The binder covers a surface of a DUF3783 domain-containing protein from Clostridium that is formed by helices, short stretches of strand and the loops between them. The target chain shown may be a single domain of that protein, and the binder is a 66-residue miniprotein with three helices. All structures and effects described here are computed predictions, not measurements.

Target sequence: MLNNQKTVLVYGFSQEQSSVLNSDKYDTVIVSKEMINMKLKDIIDGLRFETFESNSSKEQVVVFNNFTDEELKIMLSIIKGISPNAIKAVVTPTSINWSFKYLVEHLVEEREWYKANAKK

Starting binder sequence: MKEKFDELKKELEEFGRKKGVASLYGFELKLEIEEVKDNYDSEEDAEEGLKDLKEAVRNFKEYQLQ

A model of the two together, with the target as the first chain:
């Protein structure tokens, strides 16, 4: 499949929350605990293989591929209504080669850094 | 006062473009700058909001540079 497809990866949301994100304008992929060690590239390309992982994340995460700034603004408004504290990220030339698990861990570290250093 | 918000937004955009950041933290911060610029009630509120936003931009840049 072409990697230019607009894709939203969703992890840790309830079925009701995930359904709010569904649209004919992009593909929505539910990332399961068994997929967390897959690379973003492989998930977006439509590959589905399960990896066993006992260390699932409890975070709610949304990852956007191939969205414009205007589209991202709309999506962020929607997410604020269902899970304002969700981790939100984009696929970049660097992050596309990360596993979903690594992406989540990286972003958790970033959030914790800001909390620790925003005490002014 | 609106010019100061625009200057801060421009600083953030230029920095973010150079770093290729995976998180949307910088993008959300840009949106917050726009929101405060467009919706403050008084110059005092604008000054307080701008101070907080400048600190957030500084922390963002500090994290991304380490």
């Amino acid at each position: 499949m072409l990697n230019n497809q607009k894709t939203v990866l969703v992890y840790g949301f309830s079925q009701e929350q995930s359904s709010v994100l569904n649209s004919d304008k992009y593909d929505t992929v539910i990332v399961s605990k068994e997929m967390i060690n897959m690379k973003l590239k492989d998930i977006i390309d439509g590959l589905r293989f399960e990896t066993f992982e006992s260390n699932s994340s409890k975070e709610q995460v949304v990852v956007f591929n191939n969205f414009t700034d205007e589209e991202l603004k709309i999506m962020l408004s929607i997410i604020k209504g269902i899970s304002p504290n969700a981790i939100k990220a984009v696929v970049t030339p660097t992050s596309i080669n990360w596993s979903f698990k690594y992406l989540v861990e990286h972003l958790v570290e970033e959030r914790e850094w800001y909390k620790a250093n925003a005490k002014k | 006062m609106k010019e100061k918000f625009d200057e801060l937004k421009k600083e953030l955009e230029e920095f973010g473009r150079k770093k290729g950041v995976a998180s949307l933290y910088g993008f959300e911060l840009k949106l917050e700058i726009e929101e405060v610029k467009d919706n403050y009630d008084s110059e005092e509120d604008a000054e307080e909001g701008l101070k907080d936003l400048k600190e957030a931009v500084r922390n963002f840049k500090e994290y991304q540079l380490q």

At the outset, the binder's first loop runs along the target strand Lys88–Val90. Its second helix rests against target Asp69, Leu72, Lys73 and Leu76, and its third against Glu110, Trp113 and Tyr114. Each variant swaps binder residues in the working design, the best found up to that point, and is compared with it.

## Position 28

Glu28→Pro replaces a residue of the binder's second helix that lies against target Lys88 and forms a salt bridge with it. Predicted binding worsens sharply, and no reliable pose emerges. Beyond removing the charge, proline lacks the amide hydrogen that a helix needs, so it probably distorts this segment.

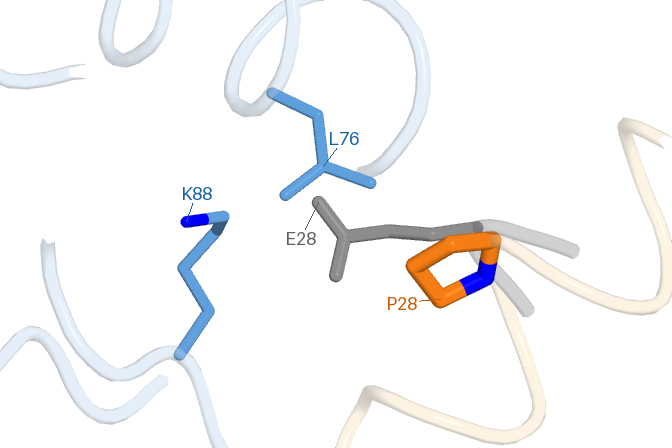
Glu28→Pro near target Leu76 and Lys88, with the old side chain in gray, the new one in orange and target residues in blue. Dashes in these pictures mark polar contacts in a single prediction; some don't hold up in repeat predictions, and the text doesn't count them.

## Position 25

Binder Tyr25, in the second helix, rests on target Tyr114. Carrying Tyr25→Trp, the modelled complex appears more stable, and this variant becomes the working design. The tryptophan keeps Tyr114 and also reaches Glu110 and Trp113. Its larger ring system probably covers more of this aromatic face, although neighbouring contacts shift too.

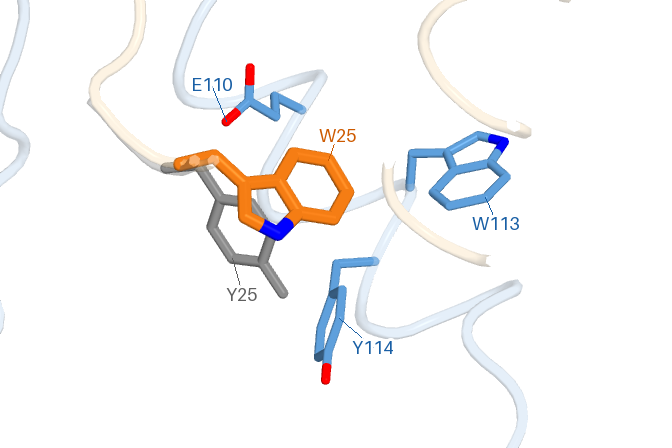
Tyr25→Trp with target Glu110, Trp113 and Tyr114.

## Position 55

Glu55→Tyr alters a third-helix residue that touches target Lys119 and Lys120. The swap is predicted to be unfavorable to binding. The tyrosine contacts Ala118 and Lys120 and hydrogen-bonds to the Asn117 backbone, while binder Asn59 loses its bond to Lys119. An acidic side chain may suit this lysine-rich end of the target better.

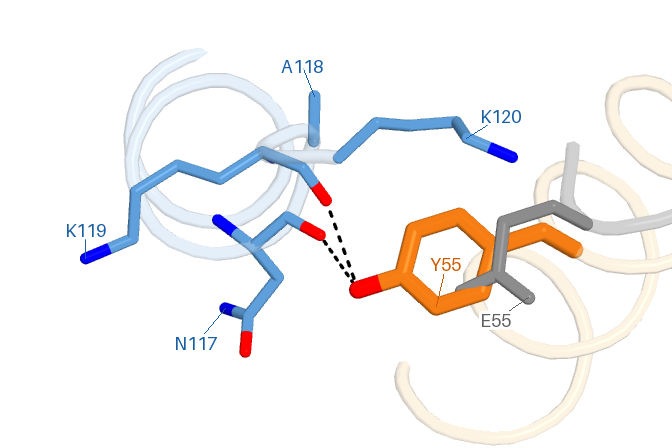
Glu55→Tyr with target Asn117, Ala118, Lys119 and Lys120.

## Positions 24 and 62

In Leu24→Tyr/Glu62→Asp, the original loop leucine nestles among target Phe64, Leu76, Lys88, Ala89 and Val90, with a backbone bond to Lys88, and the third-helix glutamate lies on Trp113. The expected effect on affinity is strongly detrimental, and the binder cannot be placed with confidence. Tyrosine may be too large and polar for the leucine's pocket, but the shorter aspartate could also contribute.

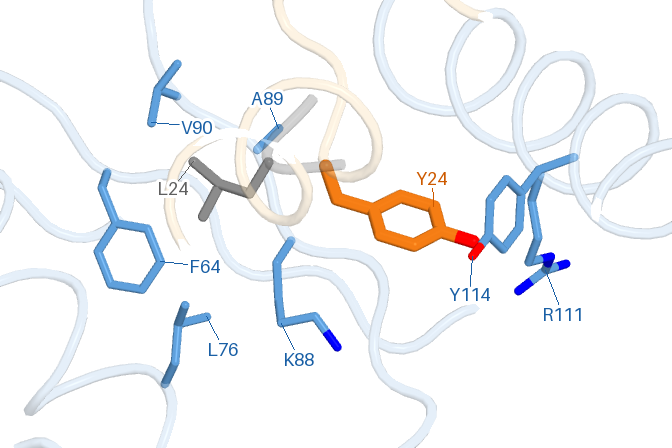
Leu24→Tyr among target residues including Phe64, Leu76, Lys88, Ala89 and Val90.

## Position 23

Ser23→Asn changes a loop residue that hydrogen-bonds to target Glu110. Predicted affinity stands far below that of the working design. Asparagine still bonds to Glu110, but binder Ala22 loses Trp98 and binder Leu24 loses Leu76. The extra bulk plausibly displaces the loop, so preserving the hydrogen bond is not enough.

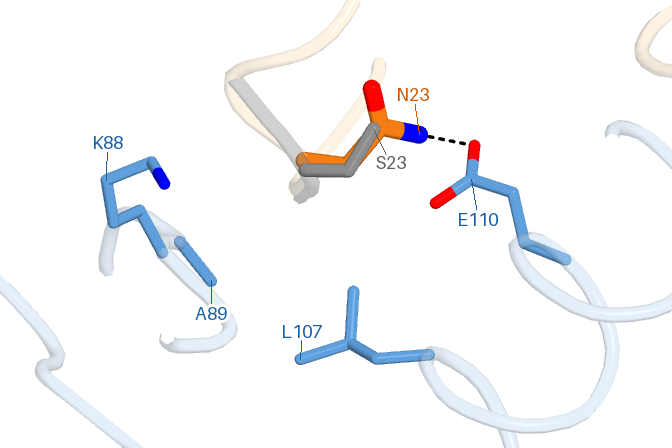
Ser23→Asn with target Lys88, Ala89, Leu107 and Glu110.

## Position 21

Binder Val21, also in the loop, only grazes target Val90 and Thr92. The Val21→Ala variant brings neither gain nor loss in predicted binding and is not retained. Alanine makes the same marginal contact, suggesting that this side chain contributes little.

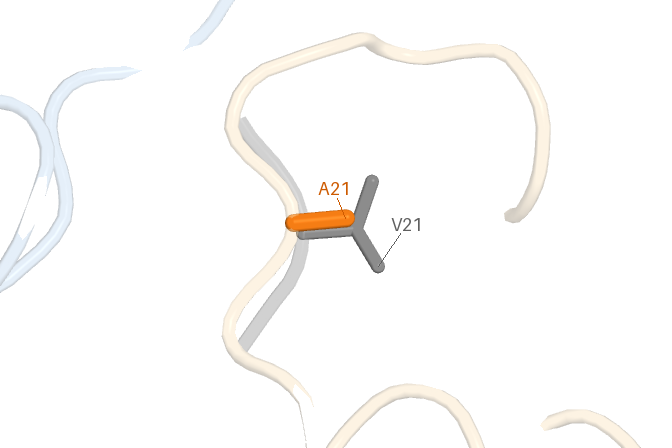
Val21→Ala, with no target residue close enough to be drawn.

## Positions 22 and 63

Ala22→Pro/Tyr63→Trp pairs a loop swap with one in the third helix. The alanine touches target Trp98 and shares a backbone bond with Val90, while the tyrosine lies on Glu110 and Trp113. Predicted binding improves, and both swaps enter the working design.

Proline keeps the alanine's contacts and adds Leu103, and its ring may also stiffen the loop. Tryptophan extends the tyrosine's reach to His106 and Glu109 and hydrogen-bonds to Glu110. Either swap, or both, could account for the gain.

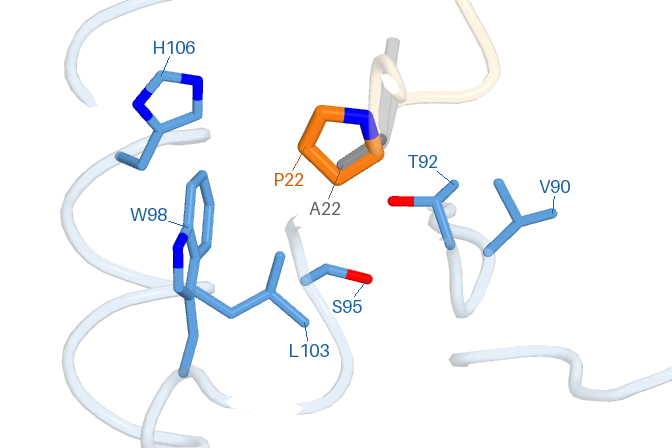
Ala22→Pro with target Val90, Thr92, Ser95, Trp98, Leu103 and His106.

## Positions 25 and 58

Binder Trp25 spans target Glu110, Trp113 and Tyr114, whereas Arg58 in the third helix has no lasting contact. With Trp25→Met/Arg58→Phe, the modelled complex appears much less stable. Methionine loses Trp113, and phenylalanine finds no steady partner. The missing aromatic surface is a likely cause, though an effect of position 58 on the binder itself cannot be excluded.

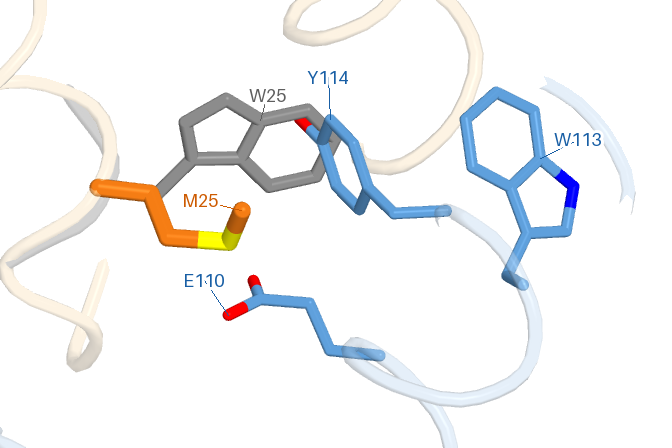
Trp25→Met with target Glu110, Trp113 and Tyr114.

## Positions 25 and 63

Trp25→Phe/Trp63→Tyr replaces both binder tryptophans, which together cover target His106, Glu109, Glu110, Trp113 and Tyr114. The pair seems highly unfavorable to predicted binding. Phenylalanine touches only Tyr114. Tyrosine lies on Glu110, Trp113 and Tyr114 but gives up His106, Glu109 and the hydrogen bond. Smaller rings apparently cover this helix less well, though their separate costs are unknown.

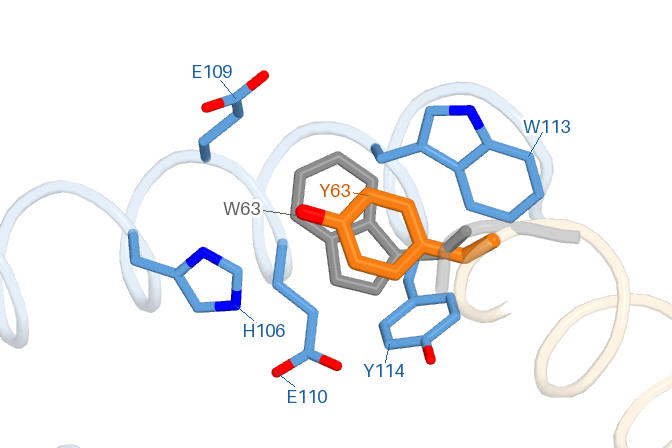
Trp63→Tyr with target His106, Glu109, Glu110, Trp113 and Tyr114.

## Positions 19 and 66

In Lys19→Glu/Gln66→Leu, the original first-helix lysine bonds through its backbone to target Thr94, and the terminal glutamine brushes Trp113. No effect on affinity is expected, and the working design stands. The backbone bond survives the charge reversal, as it needs no particular side chain. Leucine settles on Trp113 without evident benefit.

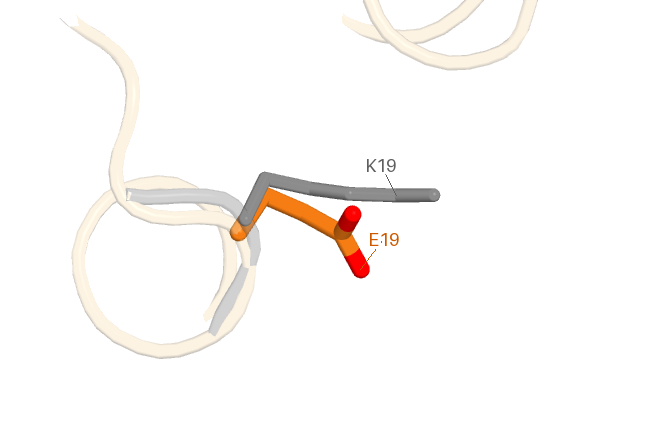
Lys19→Glu, with no target residue near enough to be shown.

## Positions 23 and 59

Ser23→Ala/Asn59→Glu removes the loop hydroxyl that bonds to target Glu110 and changes a third-helix residue resting on Ala118. Predicted affinity falls far below that of the working design, with no dependable pose. Losing the serine's bond is a plausible cause, but the new negative charge at position 59 may share responsibility.

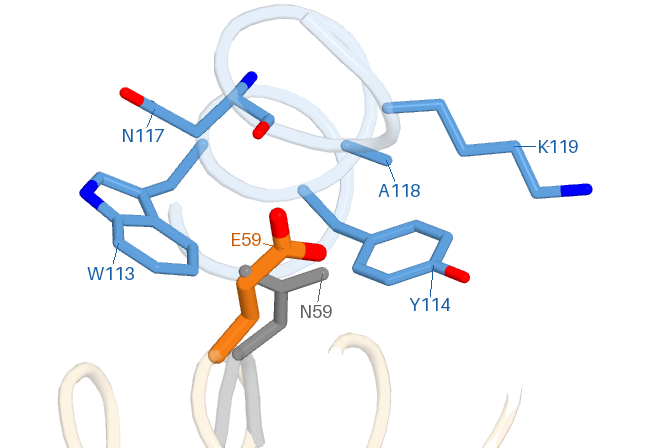
Asn59→Glu with target Trp113, Tyr114, Asn117, Ala118 and Lys119.

## Positions 27 and 59

Binder Phe27, in the second helix, lies on target Asp69, Leu72, Lys73 and Leu76, and Asn59 touches Ala118. The Phe27→Tyr/Asn59→Leu variant is predicted to bind worse and is dropped. Tyrosine bonds to the Asp69 backbone but loses Lys73. Leucine spreads over Trp113, Tyr114, Asn117 and Ala118, while binder Trp25 loses Trp113. The new contacts may come at the expense of better ones, but neither swap is isolated.

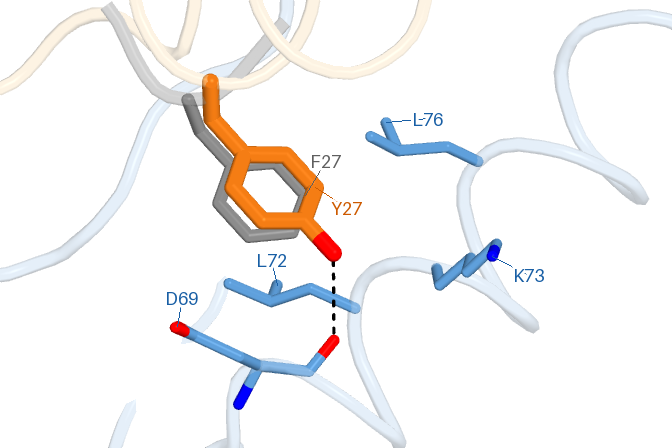
Phe27→Tyr with target Asp69, Leu72, Lys73 and Leu76.

## Position 59

Asn59→Gln lengthens the binder side chain that touches target Ala118. Predicted binding holds, and the working design is unchanged. Glutamine keeps Ala118 and adds Trp113, suggesting that there is room for a longer neutral amide but little to gain from it.

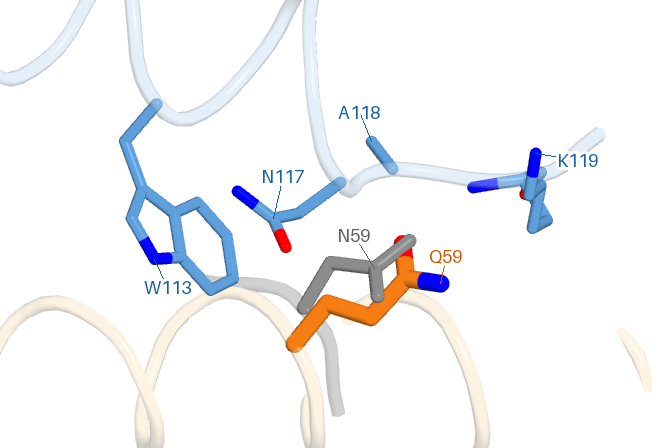
Asn59→Gln with target Trp113, Asn117, Ala118 and Lys119.

## Positions 19 and 64

Binder Lys19 has its backbone bond to target Thr94, and binder Gln64, in the third helix, makes only glancing contact with Glu110. Carrying Lys19→His/Gln64→Asn, the modelled complex appears more stable, and both swaps are carried forward. Histidine keeps the backbone bond, and asparagine has no persistent partner. The contacts do not explain the gain.

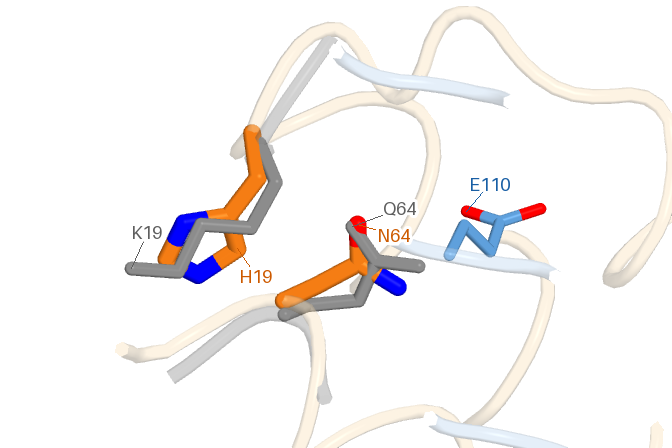
Lys19→His/Gln64→Asn, shown with target Glu110.

## Position 20

Gly20→Gln adds a side chain where the binder loop makes a backbone bond to target Thr92. The swap seems inconsequential for predicted binding and is not adopted. The bond disappears, and glutamine instead leans on Pro93 and Thr94, an exchange that may roughly balance.

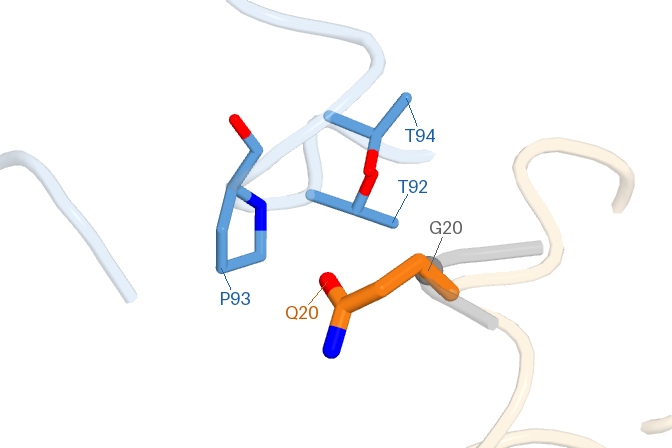
Gly20→Gln with target Thr92, Pro93 and Thr94.

## Positions 20 and 22

Gly20→Leu/Pro22→Ile changes that same glycine together with the proline that bonds to target Val90 and sits against Trp98 and Leu103. The expected effect on affinity is severely detrimental. Leucine loses the Thr92 bond and scarcely reaches Thr94. Isoleucine keeps Val90 and Trp98 but trades Leu103 for Thr94 and Ser95. Since position 20 tolerates glutamine, suspicion falls on losing the proline, though leucine is untested alone.

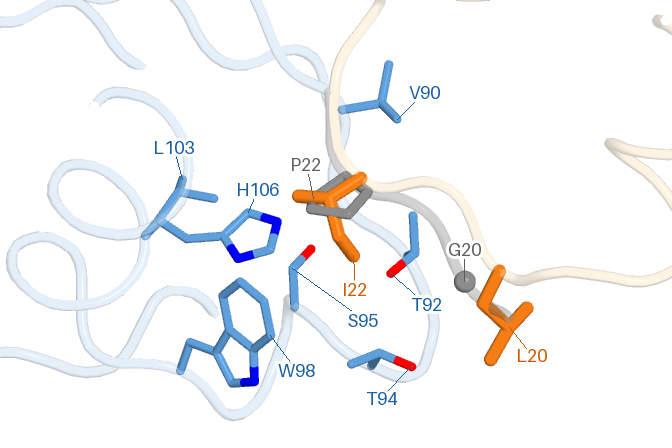
Gly20→Leu/Pro22→Ile with target residues including Val90, Thr92, Thr94, Trp98 and Leu103.

## Positions 25 and 59

Binder Trp25 covers target Glu110, Trp113 and Tyr114, and Asn59 now touches Trp113 and Ala118. After Trp25→Tyr/Asn59→Leu, predicted affinity stands below that of the working design. Tyrosine reaches only Tyr114, and leucine only Trp113. The decline fits the earlier advantage of tryptophan over tyrosine, although Leu59 also appears in another weakened variant.

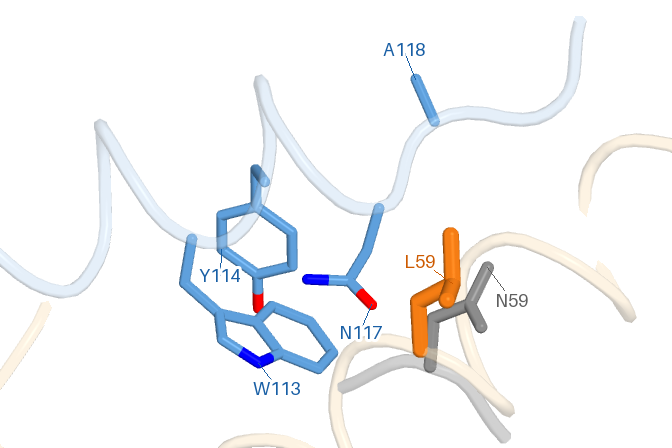
Asn59→Leu with target Trp113, Tyr114, Asn117 and Ala118.

## The resulting design and what the target favors

The best design carries Lys19→His/Ala22→Pro/Tyr25→Trp/Tyr63→Trp/Gln64→Asn. Its interface is modelled with confidence, and it is predicted to bind far better than the starting binder.

Final binder sequence: MKEKFDELKKELEEFGRKHGVPSLWGFELKLEIEEVKDNYDSEEDAEEGLKDLKEAVRNFKEWNLQ

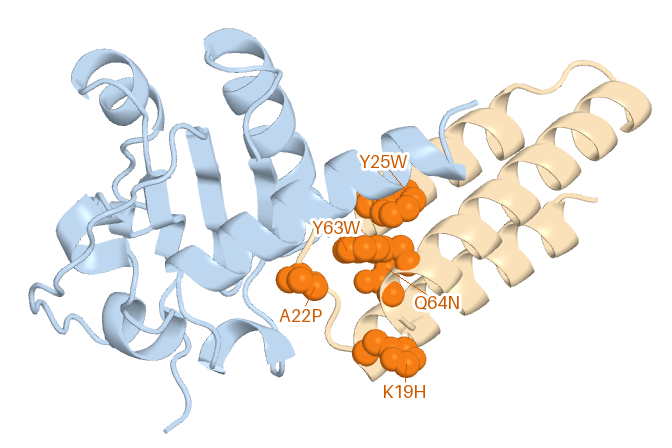
The whole final complex, with the target in pale blue, the binder in pale orange and side chains that differ from the start as orange spheres.

The predictions favor large aromatic side chains against the target helix bearing Glu110, Trp113 and Tyr114. The evidence is clearest for tryptophan at binder position 25, while that for tryptophan at 63 comes from paired swaps.

They also favor a closely fitted loop along the target strand, with proline at 22 against Trp98 and Leu103, a small hydrogen-bond donor, serine, at 23 facing Glu110, and leucine at 24 in the hydrophobic pocket beside Phe64. Binder Phe27 covers target Leu72 and Leu76, and binder Lys30 pairs with Asp69, though that salt bridge is never tested. His19 and Asn64 help as a pair for reasons that remain unclear. Positions 20, 21 and 66 tolerate some change, and 59 accepts either neutral amide.

The predictions argue against proline at 28, the bulkier asparagine at 23, tyrosine at 55 and smaller side chains at 25. Tyrosine at 24 or 27, isoleucine at 22, and leucine or glutamate at 59 also warrant caution, although each appears only alongside another swap.